The target is SKP1 component POZ domain-containing protein from the wasp Trichogramma. SKP1 proteins are best known for linking F-box proteins to cullin-based ubiquitin ligases.

Target sequence: MIIHLKSSDGVIFDLDLSIAKRSGMIKTMIESLGEDYLDEALPLIKIKSNVLKKVIEFATHYKNTPIKEDGESRQITEWDKNFLKIDLETLLDLTDIANYLDMKDLLDYATDAVSKWFAGKSPDAMKEASISFDPNQSKDSSSSTSPASR

The site lies on helices in the later part of the chain and a short loop between them. Its greasy surface includes Leu92, Trp117, Phe118, Met126, Ala129 and Phe133. Acidic residues Glu89, Asp93, Asp108 and Asp112 stand around it, with basic Lys116 and Lys121 nearby.

The binder is a small three-helix protein.

Starting binder: EEITLDEAMELIIKRFSKRPFRKLLRKVKKEAKEMANNGEDEEMIEVLETVADVLEELIEALQ

A model of the two together, with the target as the first chain:
Amino acid sequence: MIIHLKSSDGVIFDLDLSIAKRSGMIKTMIESLGEDYLDEALPLIKIKSNVLKKVIEFATHYKNTPIKEDGESRQITEWDKNFLKIDLETLLDLTDIANYLDMKDLLDYATDAVSKWFAGKSPDAMKEASISFDPNQSKDSSSSTSPASR
Amino acid sequence: EEITLDEAMELIIKRFSKRPFRKLLRKVKKEAKEMANNGEDEEMIEVLETVADVLEELIEALQ
Repeated sequence: MIIHLKSSDGVIFDLDLSIAKRSGMIKTMIESLGEDYLDEALPLIKIKSNVLKKVIEFATHYKNTPIKEDGESRQITEWDKNFLKIDLETLLDLTDIANYLDMKDLLDYATDAVSKWFAGKSPDAMKEASISFDPNQSKDSSSSTSPASR
Repeated sequence: EEITLDEAMELIIKRFSKRPFRKLLRKVKKEAKEMANNGEDEEMIEVLETVADVLEELIEALQ
């Protein structure tokens, strides 16, 4: 059975019901509403099409793999590494949306990829970035050329 | 152009709800601990520990 998911920017994605149910949120919604609701596109108002595409790609790739419990992880494969080699903004959106959709494996892999993104940064970049909390919170300095001691 | 750590943290604050934010903190701490246990690159461990400290401070400030 094919269902229709509509992104926040209006793009409709068609996918098999069993793949969509890998999202705990979508599974619960479908089970509560019944299959009569599935004739219409299900609007996902929090999810832009670029992120929804990645969600569907992940769920499709793992369609035959048992869903793991929260806090458990399987070994990251080469497919996972390539799947998560995306721009940081998309990766962060995907991470937050994985939590919203209750996709524990995706959330786990995406947060791991974010942590590894930080592992690729040099210590010199950290010193320049001024990432300490500003207790005054009156301003965030834009990242400009490194001024001496400012 | 390369995204700085400060810019990355700003993006995370704007995008993450509280649960992903805390999960990221846990992942960063776990990665740093595992690298230290394996005797891996000390510079990368220092980056992760600094990021964890910043994340903890930001989580506390947002409560």

Its first helix runs across the greasy surface, its second lies along the target's Asn99-to-Lys116 stretch, and its third covers Phe118, Pro123 and Met126. Structures and outcomes here are all computed; nobody has measured binding. Each mutant is compared with the reference, the best design so far, and replaces it only if it is predicted to be better.

The first mutant is E2W/R15Y/V51M, and it is predicted to bind the target far less tightly than the reference, which stays. In the reference, binder Glu2 pairs with target Lys121, Arg15 pairs with Glu89 and Asp93, and Val51 packs against Phe118. The mutant has no reliable predicted pose, so its new contacts are unknown. Losing two charged pairings may contribute, but the mutations are not separated.

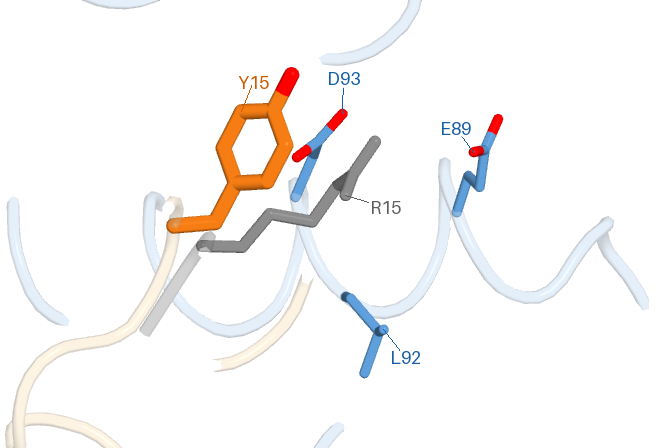
R15Y, with the old side chain in gray, the new one in orange and target residues Glu89, Leu92 and Asp93 in blue. Only one of the repeated predictions is pictured each time, with dashes for its possible hydrogen bonds; the text follows the consensus of the predictions, so the two can differ.

With E7T/R15Y/K27Q in place, the binder is predicted to underperform the reference by a large margin, and the reference is kept. Glu7 has no steady target contact. Arg15 again loses its positive charge, and so does Lys27, which pairs with target Asp108 and packs on Thr111 and Asp112. The likely cost is charge opposite an acidic surface, though no dependable pose confirms it.

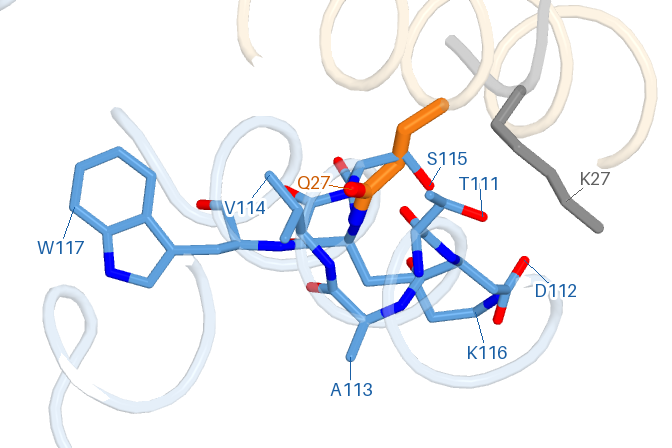
K27Q on the binder's second helix, near target residues Thr111, Asp112 and Ser115.

Predicted affinity for the E43L/L48Y mutant goes down sharply, so the reference is unchanged. On the third helix, Glu43 sits against target Pro123 and Leu48 against Phe118 and Ala119. Tyrosine is bulkier than leucine and carries a polar hydroxyl, which may suit this packed spot poorly. The model cannot place the mutant with confidence, and either mutation could be responsible.

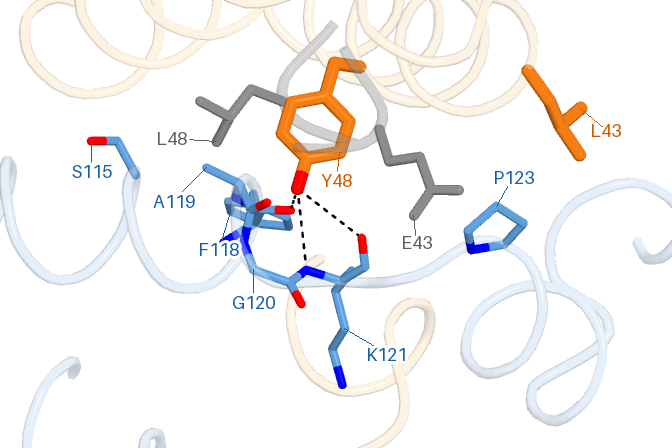
L48Y and E43L on the binder's third helix, near target residues Phe118, Ala119 and Pro123.

On the matter of E1S/I3T, binding is predicted to improve, and this mutant becomes the reference. Residue 1 touches nothing steadily before or after. At position 3, isoleucine packs on target Leu88; threonine keeps that contact, adds Trp117, and retains the backbone hydrogen bond to Lys121. The extra contact with Trp117 may help, although a few contacts elsewhere are lost.

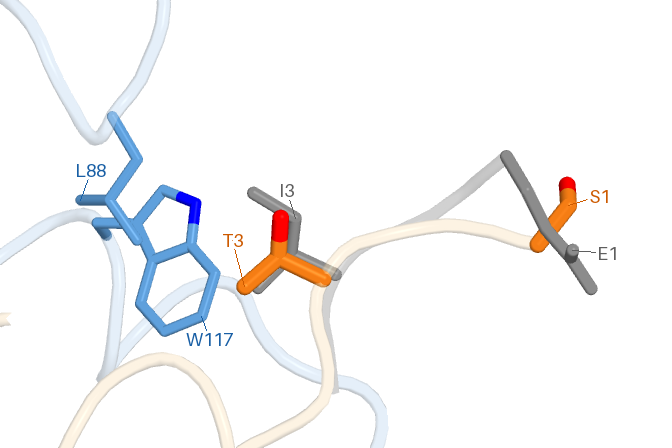
I3T and E1S at the start of the binder, near target residues Leu88 and Trp117.

The A8V/F16M mutant is expected to bind far less tightly than the reference, which remains in place. Ala8 is a small residue lying against target Trp117 and Phe118, while Phe16 packs on Leu92 and Thr95. Valine adds bulk at position 8, which may crowd a close fit; methionine removes an aromatic ring at 16. Without a trustworthy pose, the two effects cannot be told apart.

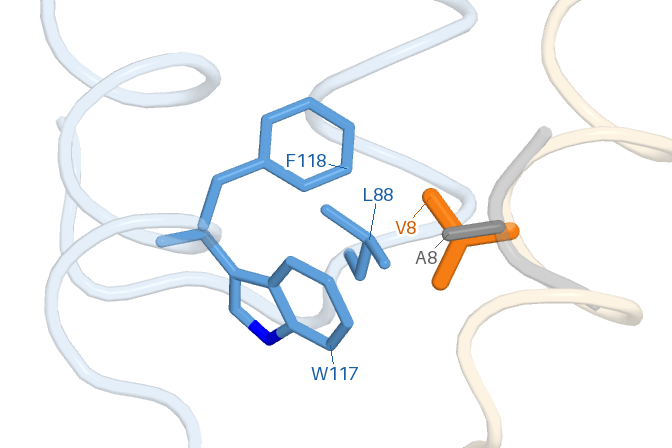
A8V on the binder's first helix, near target residues Trp117 and Phe118.

With K27R/E43D in place, the binder is predicted to fall far short of the reference, and it is not carried forward. Here the pose is readable, but shifted. Arg27 still packs on target Thr111 and Asp112 but loses the Lys27 salt bridge with Asp108. Asp43 keeps Pro123 but loses the salt bridge Glu43 makes with Lys127. Those lost pairings may matter, even though both mutations preserve charge.

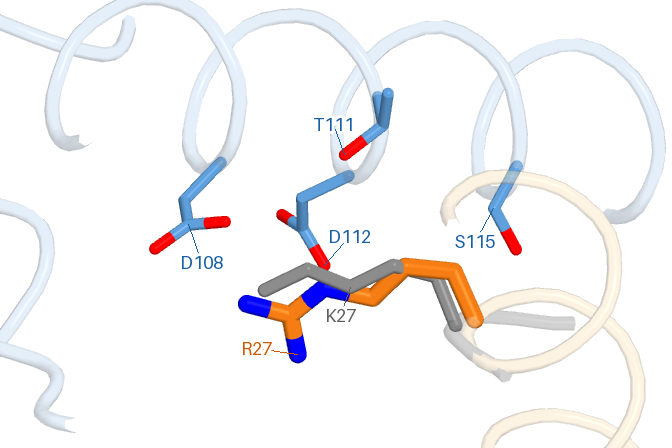
K27R on the binder's second helix, near target residues Asp108, Thr111 and Asp112.

Predicted affinity for the L11Q/R15Q/E43D mutant drops heavily; the reference stands. Leu11 packs on target Glu89 and Leu92, and Arg15 covers the same pair while bridging to Asp93. Glutamine is polar at 11 and uncharged at 15, so both greasy contact and charge pairing are probably weakened. E43D is present too, and the pose is too uncertain to assign blame.

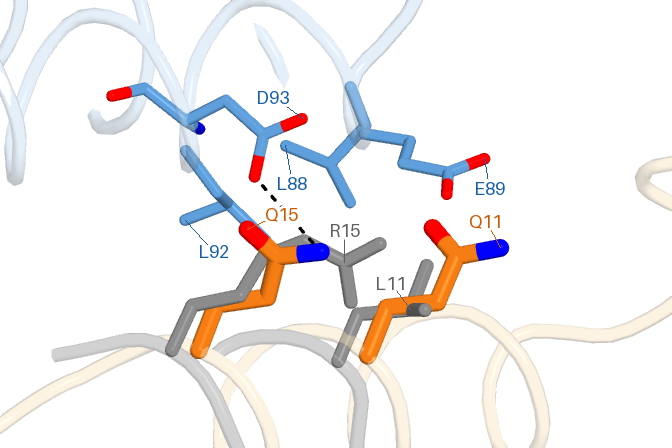
R15Q and L11Q on the binder's first helix, near target residues Glu89, Leu92 and Asp93.

On the matter of K23R/L48Y/V54I, binding is predicted to suffer badly, leaving the reference as it was. Lys23 packs on target Leu107 and Thr111 and pairs with Asp108; Leu48 meets Phe118 and Ala119; Val54 meets Phe133. Two of these changes are conservative, while L48Y again brings a larger, more polar side chain to a packed position. That makes it a plausible culprit, not a proven one, as no firm pose emerges.

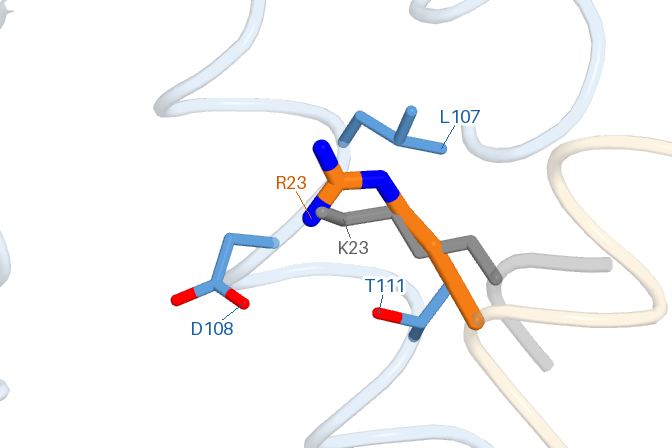
K23R on the binder's second helix, near target residues Leu107, Asp108 and Thr111.

The L5I/R15K mutant is predicted to bind more tightly than the reference, and takes its place. Ile5 gives up target Phe118 but keeps Met126 and Ile131 and gains Lys121 and Ala129. Lys15 keeps its packing on Glu89, Leu92 and Asp93, and now pairs with both acids rather than Asp93 alone. The added charge pairing may help, but the gain belongs to the two mutations together.

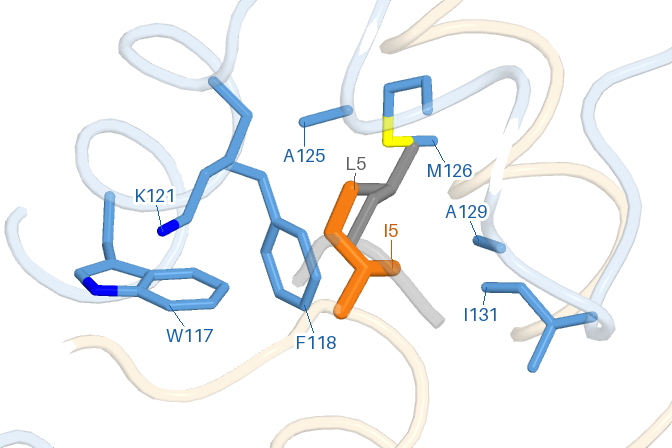
L5I on the binder's first helix, near target residues Phe118, Lys121, Met126 and Ala129.

With M9Q/L24Y in place, the binder is predicted to underperform the reference severely, so neither mutation is kept. Met9 lies on target Phe118, and Leu24 packs on Val114 and Ser115. Both replacements put polar groups where greasy side chains had been, which probably weakens the packing. The model offers no settled arrangement of the mutant, and the two sites remain unresolved.

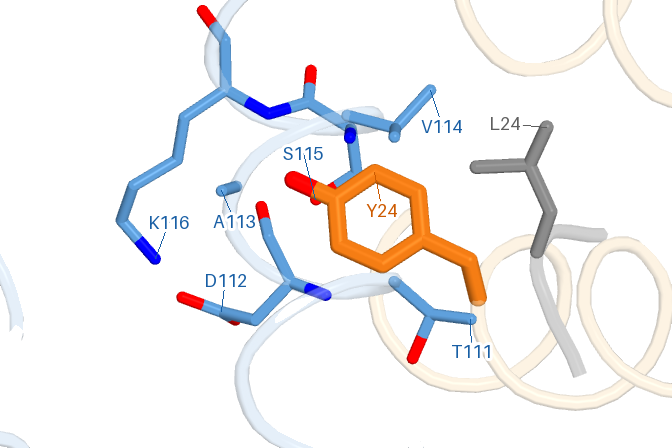
L24Y on the binder's second helix, near target residues Val114 and Ser115.

Predicted affinity for the T4F/A8F/R19H mutant goes down by a large amount, and the reference survives. Thr4 only grazes target Trp117, Ala8 rests on Trp117 and Phe118, and Arg19 packs on Asn99. Phenylalanine is far larger than alanine, so crowding at position 8 is a reasonable suspicion. With three mutations and no credible pose, it stays a suspicion.

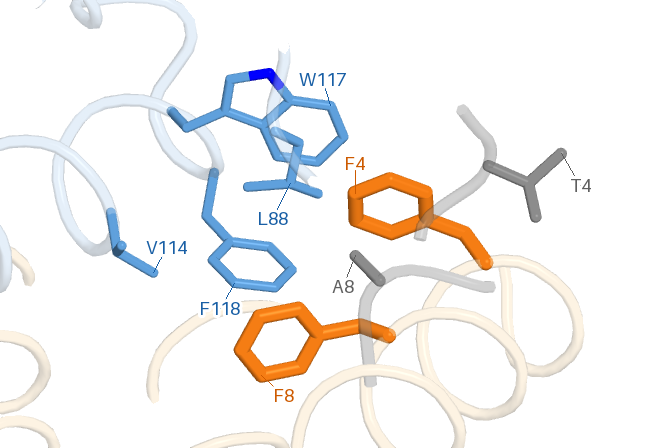
A8F and T4F on the binder, near target residues Trp117 and Phe118.

On the matter of E31D/D53L, binding is predicted to be essentially unaffected, and the reference is retained. Asp31 preserves the salt bridge with target Lys116 and gains a hydrogen bond to Ser115, but loses packing on Ala119 and sits near like-charged Asp112. Residue 53 has no steady target contact either way. Keeping the negative charge probably explains why so little changes.

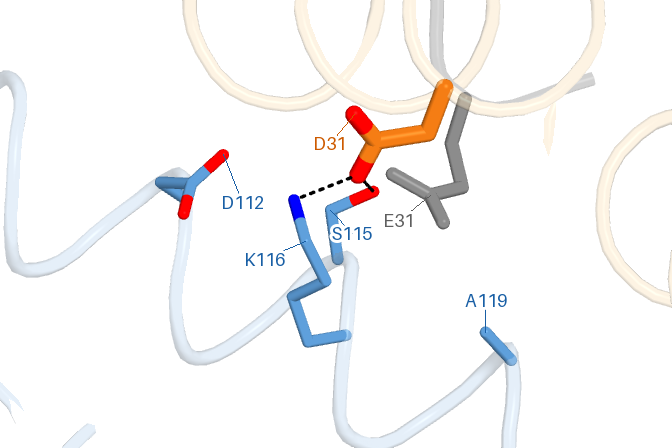
E31D on the binder's second helix, near target residues Asp112, Ser115, Lys116 and Ala119.

The I5L/E42R/D53Q mutant is predicted to bind about as tightly as the reference, which is not replaced. Leu5 regains target Trp117 and Phe118, adds Ala125, and keeps Lys121, Met126 and Ala129, while losing Ile131. Positions 42 and 53 make no steady contact before or after. Leucine and isoleucine are similarly greasy, so near-equivalence at position 5 is plausible.

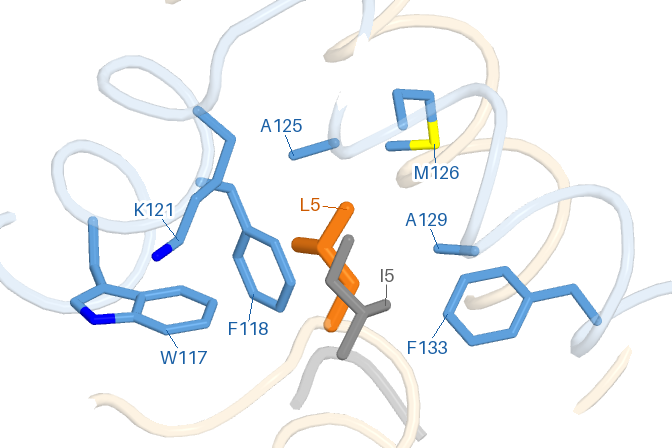
I5L on the binder's first helix, near target residues Trp117, Phe118, Met126 and Ala129.

With K15R/E43F/E46R in place, the binder is predicted to do far worse than the reference, and is dropped. Arg15 keeps both salt bridges, to target Glu89 and Asp93, so its contacts alone do not explain the fall. Phe43 still packs on Pro123 but cannot replace Glu43's salt bridge with Lys127, a possible cost. Residue 46 touches nothing steadily, and the hydrogen bond from Ser17 to Asp96 disappears.

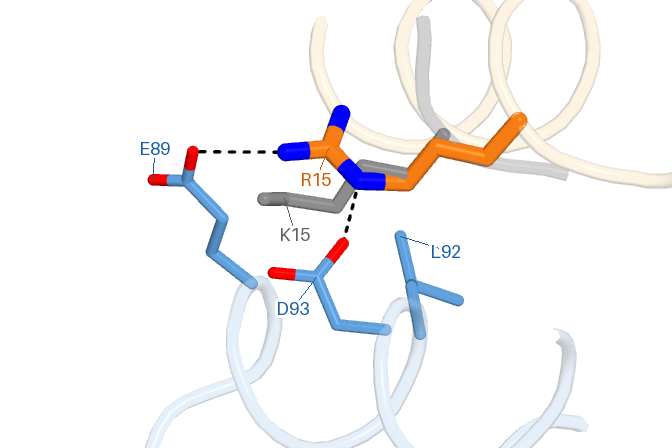
K15R on the binder's first helix, near target residues Glu89, Leu92 and Asp93.

Predicted affinity for the F16L/K23Y/M44D mutant goes up, making it the new reference. Leu16 keeps target Leu92 and Thr95 and adds Asp96. Tyr23 gives up the salt bridge with Asp108 but still packs on Leu107, Asp108 and Thr111, while Asp44 only grazes Pro123. Tyrosine's broad ring may compensate for the lost charge at 23. Contacts by Thr3 and Leu11 also drop out, so the gain cannot be pinned to one mutation.

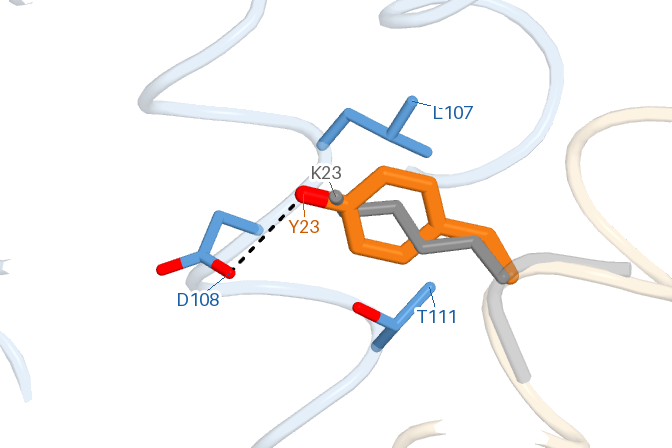
K23Y on the binder's second helix, near target residues Leu107, Asp108 and Thr111.

On the matter of K15I/E31V/E43I, binding is predicted to suffer greatly, and the reference holds. Lys15 pairs with target Glu89 and Asp93, Glu31 pairs with Lys116, and Glu43 packs on Pro123. All three mutations swap charge for grease, so lost charge pairing is the likeliest common thread. No reliable pose is available to show which loss weighs most.

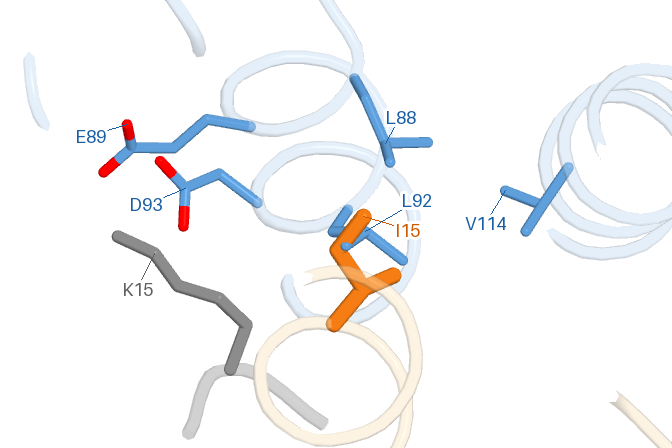
K15I on the binder's first helix, near target residues Glu89, Leu92 and Asp93.

The E10R/E31D mutant is predicted to bind about as tightly as the reference, so the reference does not change. Residue 10 has no steady target contact with either side chain. Asp31 again keeps the salt bridge with target Lys116 and gains a hydrogen bond to Ser115, but gives up packing on Lys116. The retained charge pairing fits the flat result.

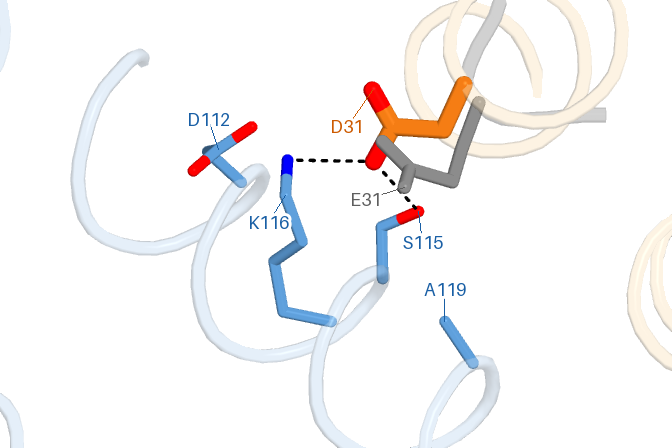
E31D, tried again on a later reference, near target residues Asp112, Ser115 and Lys116.

With I5Y/T50W in place, the binder is predicted to underperform the reference, and it is set aside. Ile5 packs on target Lys121, Ala125, Met126 and Ala129; Tyr5 exchanges all of these for Trp117 and Phe118. Thr50 leaves Met126, and Trp50 merely brushes Ala148. The pose shifts, perhaps because the larger side chains do not fit the old arrangement.

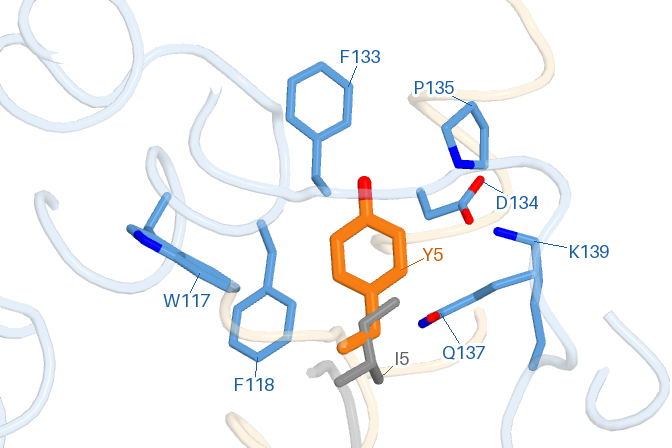
I5Y on the binder's first helix, near target residues Trp117 and Phe118.

The overall best is therefore the F16L/K23Y/M44D mutant, which also carries E1S, I3T, L5I and R15K. It is predicted to be far better than the starting binder.

Final binder: SETTIDEAMELIIKKLSKRPFRYLLRKVKKEAKEMANNGEDEEDIEVLETVADVLEELIEALQ

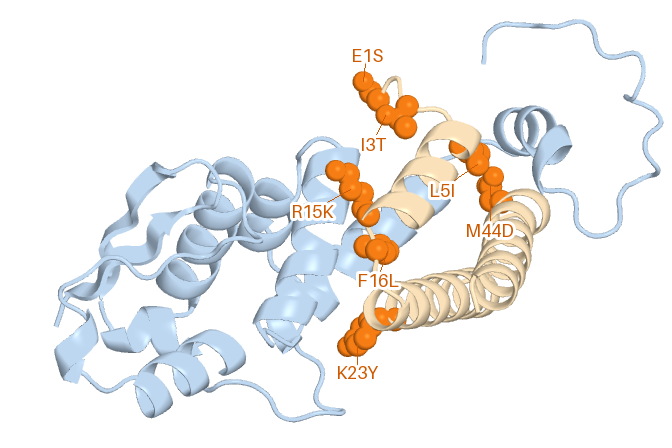
The whole final complex, with the target in pale blue, the binder in pale orange and the side chains that differ from the start as orange spheres.

What this target wants, as far as the predictions go, is a greasy first helix with a positive charge at its end. At position 5, leucine and isoleucine both serve, while tyrosine appears in a weaker mutant. Small Ala8 and greasy Met9, Leu11 and Ile12 cover the target's Trp117, Phe118 and Leu92 region; bulk at 8 and polarity at 9 or 11 occur only in failures. Position 15 favors lysine facing Glu89 and Asp93. Uncharged replacements always accompany large losses, and arginine's one return is also poor, though in mixed company.

On the second helix, Lys27 is best left alone to face Asp108, and position 31 favors a negative charge facing Lys116, with glutamate and aspartate nearly interchangeable. Position 23 accepts tyrosine within a successful combination, so a positive charge there is not essential.

On the third helix, the predictions favor keeping greasy Leu48 against Phe118 and Ala119, and Glu43 beside Pro123. Every mutation tried at either position belongs to a failed combination, so the warning is consistent but not isolated. Positions 10, 42 and 53 lack steady contacts and tolerate the changes seen in the neutral mutants. The safest course is to preserve the greasy core and its charged pairings, avoid bulky or polar intrusions into packed spots, and test promising mutations singly.